# Side-chain replacements in a nanobody against a bacterial DUF4865 protein

The target is a bacterial DUF4865 domain-containing protein.

Target sequence: MHAQIITYQLNDISQAEYLKQMVEPDAPILANVKGLISKVWLADKEKNAYGGFYLWESKTAMDEFMHSDLVKAVVSRPFVKNVSSADYEVNEKASLITRGLK

Starting nanobody, numbered sequentially along the chain: QVQLQESGGGLVQPGGSLRLSCAASGFTFSDSSDSWVRQAPGEGREWVSYIEDINDAIYYARSVKGRFTIARDNVKNTLYLLMDSLKSDDTAVYYCARTVQIQETLGKEEHWGQGTQVTVSS

Co-folded model of the target and the binder:
């Protein structure tokens, strides 16, 4: 089991248009990505920081996603800047205690 | 050297049409994500339209959808914006841009033109 935080900034687009053009269409596509357990969508308008917390079945599933056409498209969008990814193994025992896994 | 040059702007009446062109040198549009962005006087930049380099998918901002058409001519290495039913709110400097993902990274390179003025007034 593997965890990932992806963040990016927005430029030349309103938050409302970002939700309409990117979040709403991409969420159902992401729901069907192989090996994705869950994604929590993240936003901080004040810091201009957006993205997601991803929980993956495996690092391999995450790596396949990171080379997918979807990620290439997101990186290349004119209003998306400074895409960053950090990933971690999951301490499953501790995470069950705190209800971070189900 | 990579260079982008917009042309085709001008003065037009409401309801009129224009075709903007963006000629590229030092790279080919066929391997990039290509866009039009505009900036009205005293305002920030506003994304208008783009073509993804994957599957050639085309997207438009809500304010221009149905009126504007983006097109790419790989033979002439030129990006176009066909603008119909122009409104005064479309008055802006229009920029073309090219975006290429840096292979095996989350980074990208961007190249911008100098812009072309479009003025819609009666």
């Amino acid at each position: 089991m593997h965890a990932q935080i992806i963040t990016y900034q927005l430029n030349d687009i309103s938050q409302a248009e970002y939700l309409k053009q990117m979040v709403e269409p991409d969420a159902p596509i992401l729901a069907n990505v192989k090996g994705l357990i869950s994604k929590v969508w993240l936003a901080d308008k004040e810091k201009n920081a957006y993205g997601g917390f991803y929980l993956w079945e495996s690092k391999t599933a995450m790596d396949e996603f990171m080379h997918s056409d979807l990620v290439k498209a997101v990186v290349s969008r004119p209003f998306v800047k400074n895409v960053s990814s950090a990933d971690y193994e999951v301490n499953e025992k501790a995470s069950l205690i705190t209800r971070g896994l189900k | 050297q990579v260079q982008l040059q917009e042309s085709g702007g001008g003065l037009v009446q409401p309801g009129g049409s224009l075709r903007l062109s963006c000629a590229a040198s030092g790279f080919t549009f066929s391997d990039s994500s290509d866009s039009w962005v505009r900036q009205a006087p005293g305002e920030g930049r506003e994304w208008v339209s783009y073509i993804e380099d994957i599957n050639d998918a085309i997207y438009y901002a809500r304010s221009v959808k149905g009126r504007f058409t983006i097109a790419r001519d790989n033979v002439k290495n030129t990006l176009y914006l066909l603008m119909d039913s122009l409104k005064s709110d479309d008055t802006a400097v229009y920029y073309c841009a090219r975006t290429v993902q840096i292979q095996e990274t989350l980074g990208k390179e961007e190249h911008w033109g100098q812009g072309t003025q479009v003025t819609v007034s009666s």

Every structure and every judgment of binding here comes from computation, not from measurement.

## Y50D, I54K and E110Q

In the starting nanobody, Y50 in CDR2 lies against target R77 and P78 and hydrogen-bonds to the arginine. Nearby I54 touches target D69 and K72, while E110 in CDR3 forms a salt bridge with target K81. Replacing them with aspartate, lysine and glutamine brings a large predicted loss. The design cannot be placed reliably on the target, so lost aromatic packing and lost charge pairing are only possible explanations.

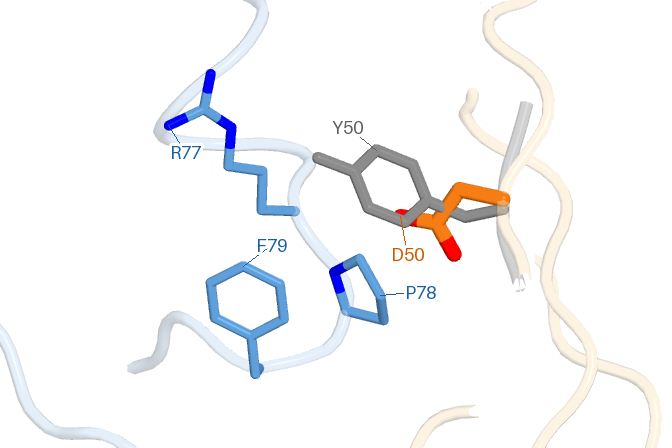
Y50D is laid onto the earlier pose, with the old side chain gray, the new one orange and target R77, P78 and F79 blue. In every panel, a dashed line is a polar contact in that particular model; the text goes by what most predictions agree on, which may be fewer bonds.

## Y50I and L106H

Isoleucine replaces the tyrosine over target R77 and P78, and histidine replaces CDR3 L106, which rests on target M66, V83, S84 and S85. The calculation strongly disfavors the pair. Again no dependable binding geometry emerges. Isoleucine lacks the flat ring, and histidine may be too polar for a patch containing methionine and valine.

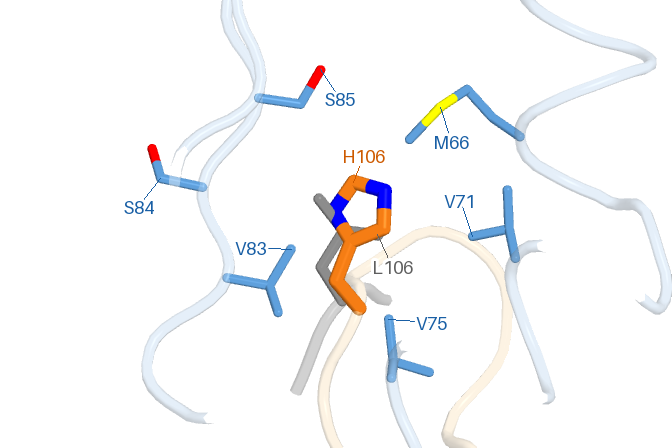
L106H is shown with target M66, V83, S84 and S85.

## E52L and Q101P

E52 in CDR2, salt-bridged to target R77, becomes leucine, and Q101 in CDR3, which touches target K72 and V75, becomes proline. The score is essentially unchanged, and the starting design remains the incumbent. L52 meets target A73 and S76, I54 also reaches A73, and P101 keeps only the K72 contact. New nonpolar packing may offset the missing salt bridge.

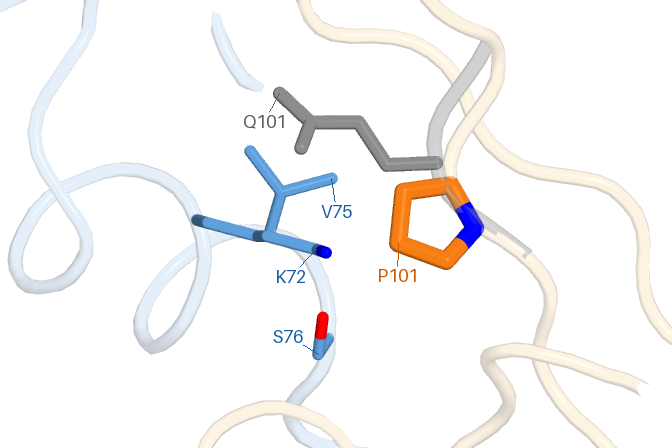
Q101P appears beside target K72, V75 and S76.

## S33R, S35K and E110R

In CDR1, S33 hydrogen-bonds to the backbone of target S76, and S35 touches target P78. Both become basic residues, as does E110, the partner of target K81. The modelled interaction gets much weaker. The nanobody adopts a different pose, in which R33 hydrogen-bonds to target S76 but K35 and R110 find no lasting partner. Long cationic side chains probably suit this lysine- and arginine-bearing surface poorly.

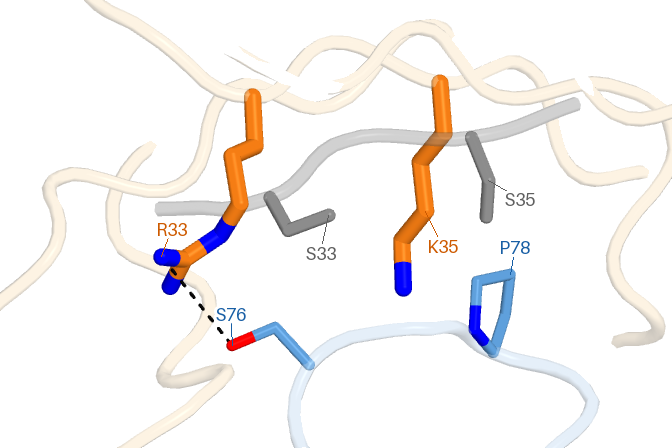
S33R and S35K are drawn with target S76 and P78.

## I54F, L106I and G107S

Phenylalanine replaces I54 at target D69 and K72, and isoleucine replaces L106 at target M66 and V83–S85. The adjacent G107, which only grazes target V75, becomes serine. This design is inferior by the score. The pose shifts: F54 meets target D69, L70 and A73, I106 loses M66 and S85, and S107 adds nothing. Binder S33 and S35 lose their contacts, suggesting that the altered shapes pull CDR1 out of place.

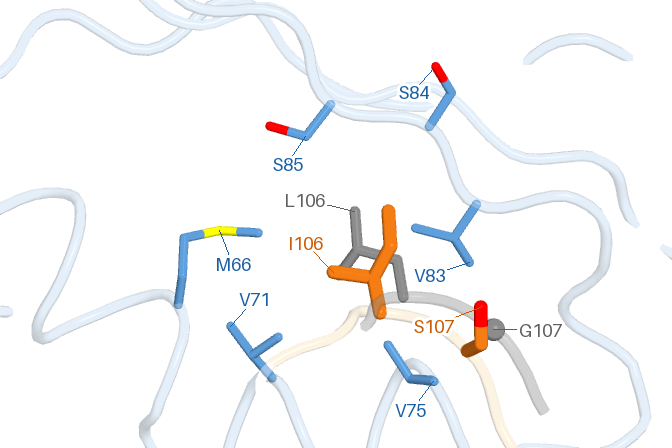
L106I and G107S are shown with target M66, V75 and V83–S85.

## S33T and Q103E

S33, which touches target S76 and bonds to its backbone, gains a methyl group. Q103 in CDR3, which has no persistent contact, gains a negative charge. The calculation favors this design, and it becomes the incumbent, carrying both replacements forward.

The contacts do not explain why. T33 touches target S76 without the hydrogen bond, and E103 has no stable partner. Y50 also loses its hydrogen bond to target R77, and D53 and I54 disengage from target K72. Longer-range attraction between E103 and the basic surface is one possibility.

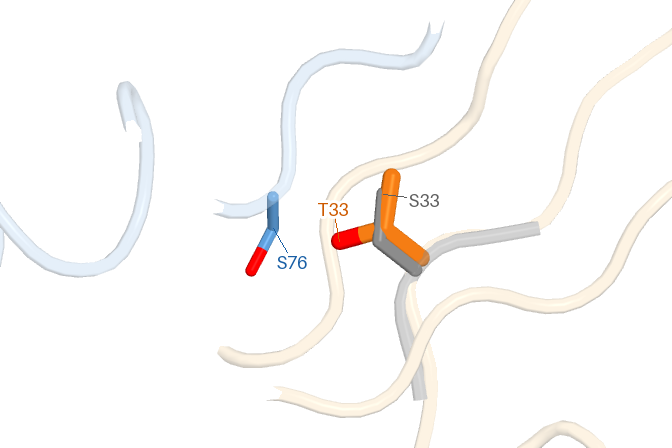
S33T is shown next to target S76.

## T99L and Q101K

In CDR3, leucine replaces T99, which touches target S76, and lysine replaces Q101, which lies against target K72 and V75. The result is a predicted loss against the new incumbent. L99 moves to target P78, and K101 keeps the glutamine's neighbors. Placing a lysine beside target K72 may be the cost, even though binder D53 regains its salt bridge there.

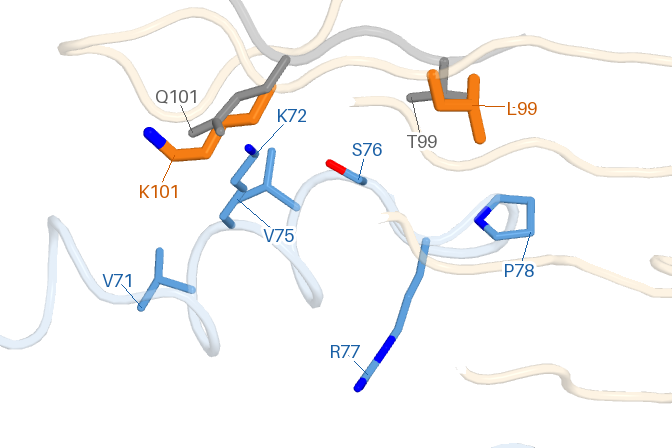
Q101K and T99L appear with target K72, V75, S76 and P78.

## K108Y and E110Q

K108 in CDR3 hydrogen-bonds to the target backbone at V75, R77 and V80, while E110 pairs with target K81. With tyrosine and glutamine in their places, the design is far inferior by the score. Y108 merely rests against target K81, and Q110 reduces the salt bridge to a hydrogen bond. The lysine's ammonium group can donate to several carbonyls at once, an arrangement tyrosine probably cannot reproduce.

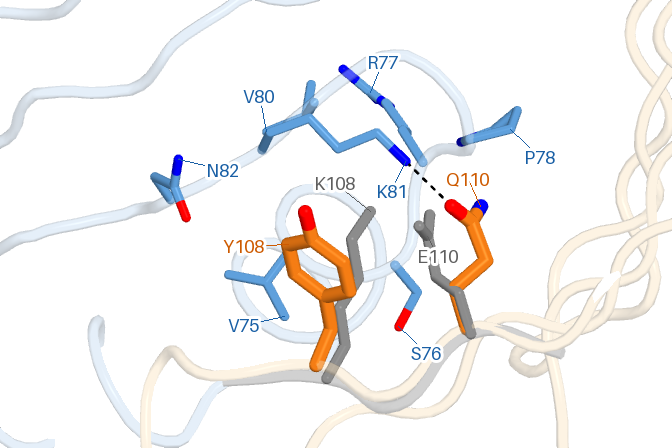
K108Y and E110Q are drawn with target V75, R77, V80 and K81.

## S35T, Y59S and L106F

S35, against target P78, becomes threonine, and Y59 in CDR2, which brushes target Q21, becomes serine. Phenylalanine replaces L106 at target M66 and V83–S85. The modelled interaction gets weaker. T35 and S59 keep similar contacts, but F106 trades target S84 and S85 for V75. Binder T33 and T99 both leave target S76, so the added bulk may disturb how the loops sit.

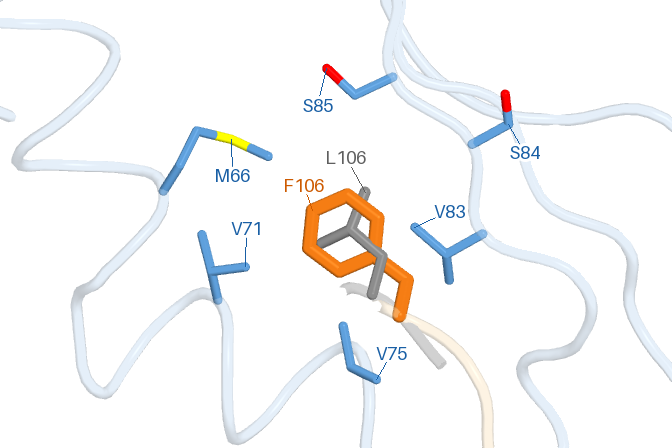
L106F is shown among target M66, V75 and V83–S85.

## T33Y, Y59L and L106I

This design puts tyrosine in place of T33 at target S76, leucine in place of Y59 near target Q21, and isoleucine in place of L106 at target M66 and V83–S85. A large predicted loss follows. Y33 additionally reaches target K72 and A73, and L59 settles against Q21 and F79. However, I106 loses target M66, and framework R45 loses its salt bridge to target D12. The new packing apparently cannot repay what is displaced.

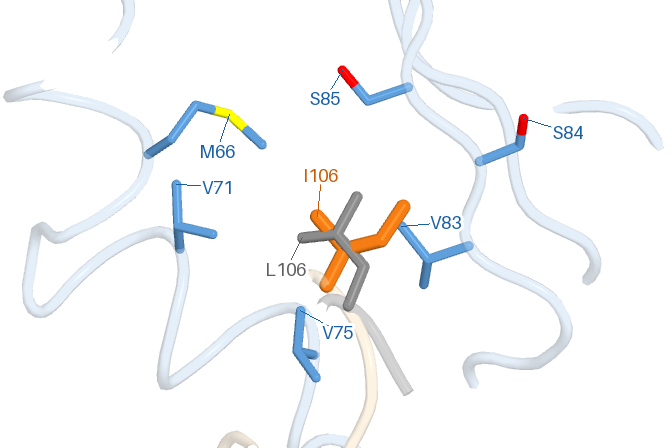
L106I appears with target M66, V83, S84 and S85.

## S35G and G107M

S35 gives up the side chain that touches target P78, while G107, in glancing contact with target V75, becomes methionine. The calculation disfavors the combination. G35 has no lasting contact, and M107 still only skims the target. The pose shifts, with framework W47 gaining hydrogen bonds to the target backbone while V37 and R45 leave target D12. The original small residues may help to seat the nanobody.

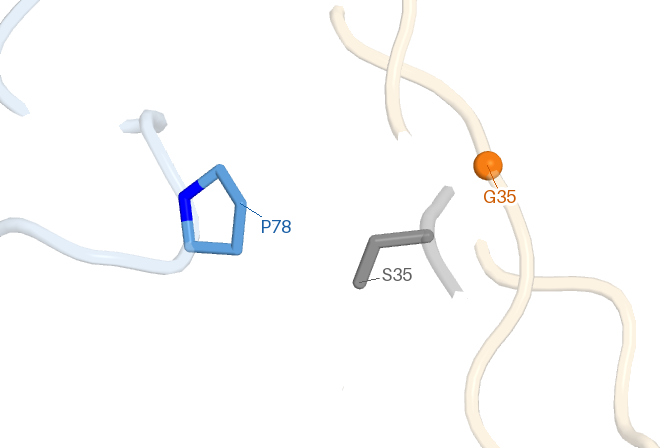
S35G is shown beside target P78.

## S35T and Y59K

Threonine replaces S35 against target P78, and lysine replaces Y59 at the edge of target Q21. By the score, this design is far inferior. Both new residues keep roughly the old contacts, binder V37 leaves target D12, and E52 gains a salt bridge to target R77. These modest changes do not account for a predicted loss of this size.

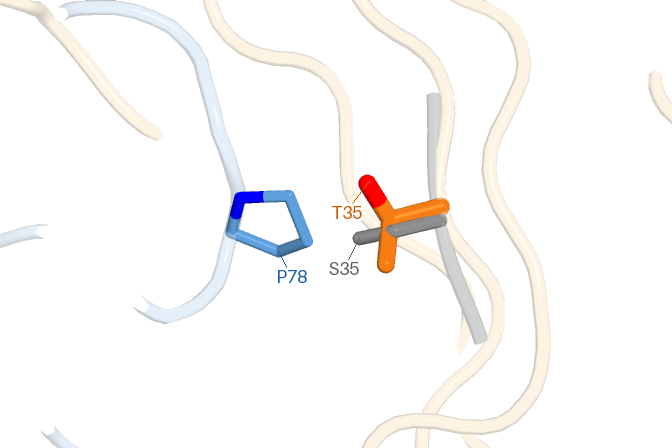
S35T is drawn with target P78.

## Y50R, I54L and Y59K

In the incumbent's CDR2, Y50 covers target R77 and P78, I54 touches target D69, and Y59 just reaches target Q21. They become arginine, leucine and lysine. The modelled interaction gets far weaker, and no trustworthy pose remains to inspect. Repulsion from target R77 could contribute, although the missing ring is what this design shares with the earlier replacements of Y50.

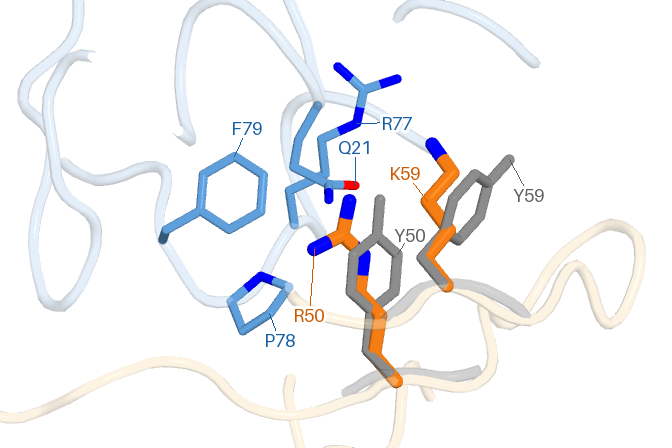
Y50R and Y59K are laid onto the earlier pose beside target Q21, R77, P78 and F79.

## I54Y and L106F

Aromatic rings replace I54, next to target D69, and L106, on target M66 and V83–S85. This design is disfavored by the calculation. Both residues keep their neighbors, with Y54 adding target A73 and F106 adding target V75, but binder T99 loses target S76. Fit may matter more at these positions than the amount of surface touched.

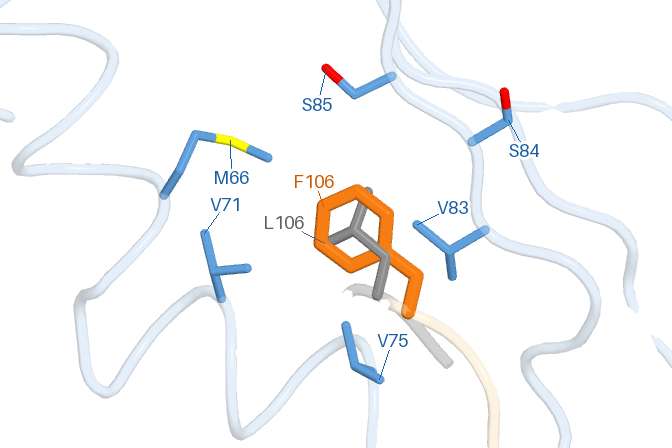
L106F is drawn with target M66, V71, V75 and V83–S85.

## T33Q and Y50I

Glutamine replaces T33 at target S76, and isoleucine replaces Y50 at target R77 and P78. The predicted loss is large. Q33 still touches S76, but I50 lies on target P78 and F79 and no longer covers R77. Binder S35 leaves target P78, and K108 loses its hydrogen bond to the backbone of target V75. Removing the ring may loosen the hold on this whole loop.

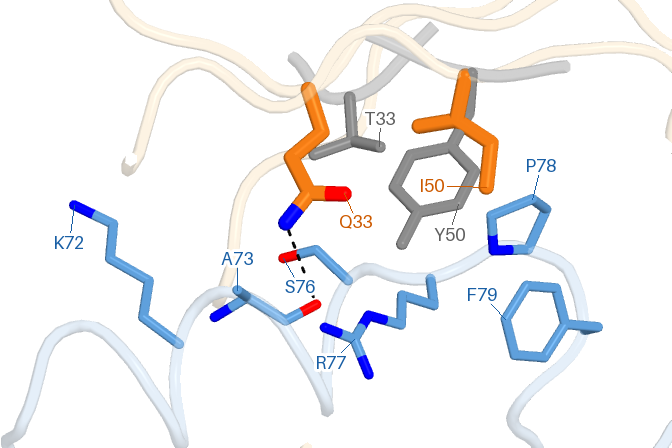
Y50I and T33Q appear with target S76, R77, P78 and F79.

## D53V, T99F and Q101Y

D53 in CDR2, which has no stable contact in the incumbent, becomes valine. T99, on target S76, becomes phenylalanine, and Q101, on target K72 and V75, becomes tyrosine. The modelled interaction gets stronger, and all three replacements pass into the new incumbent.

V53 now touches target K72, F99 rests on P78, and Y101 keeps K72 and V75. Binder D31 and E52 gain salt bridges to target K72 and R77, respectively, although L106 releases S84 and S85. Nonpolar packing along the lysine's stem and a ring against the proline are plausible benefits, but no single replacement can be credited.

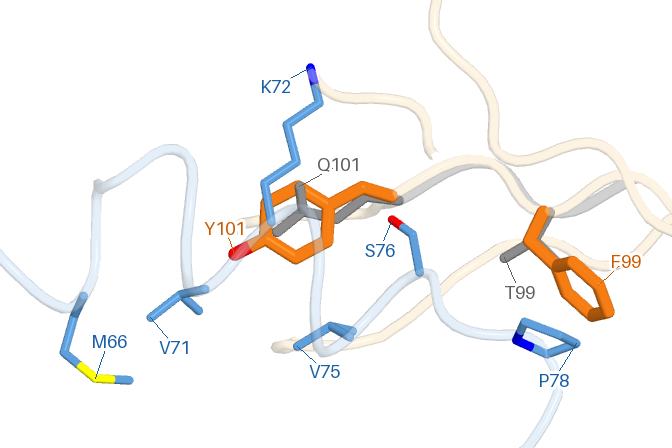
Q101Y and T99F are shown with target K72, V75, S76 and P78.

## The design with S33T, D53V, T99F, Q101Y and Q103E

This last incumbent is the best design overall. It is far superior to the start by the score, and its interface is predicted with confidence.

Final sequence: QVQLQESGGGLVQPGGSLRLSCAASGFTFSDSTDSWVRQAPGEGREWVSYIEVINDAIYYARSVKGRFTIARDNVKNTLYLLMDSLKSDDTAVYYCARFVYIEETLGKEEHWGQGTQVTVSS

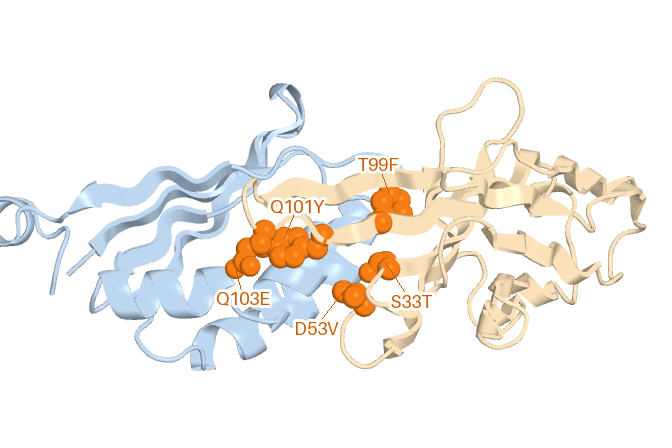
The whole final complex has the target in pale blue, the binder in pale orange and the side chains that differ from the start as orange spheres.

## What the predictions favor

Because every design combines replacements, preferences at single positions are inferences. The predictions chiefly favor a close hold on the target segment from V75 to K81. On the binder, this means tyrosine at 50 over R77–F79, lysine at 108 donating to backbone carbonyls, and glutamate at 110 opposite K81. Small hydroxyl residues, T33 and S35, fit against target S76 and P78.

Around this core, the calculation favors binder V53, F99 and Y101 together, covering target K72, V75 and P78. It also favors keeping I54 beside target D69 and L106 on target M66 and V83. Acidic D31, E52 and E103 meet target K72, R77 and H67, although the E52 salt bridge appears exchangeable for packing. The unaltered framework contributes too, with R45 and W47 at target D12, Y60 at Q21 and R62 at E17.

The predictions disfavor designs that remove the Y50 ring, give up K108 or E110, or add positive charge to the binding face. They also disfavor those with long or bulky side chains at binder position 33, or with any of the tested replacements of S35, I54, Y59, L106 or G107, even when the new side chain touches more of the target.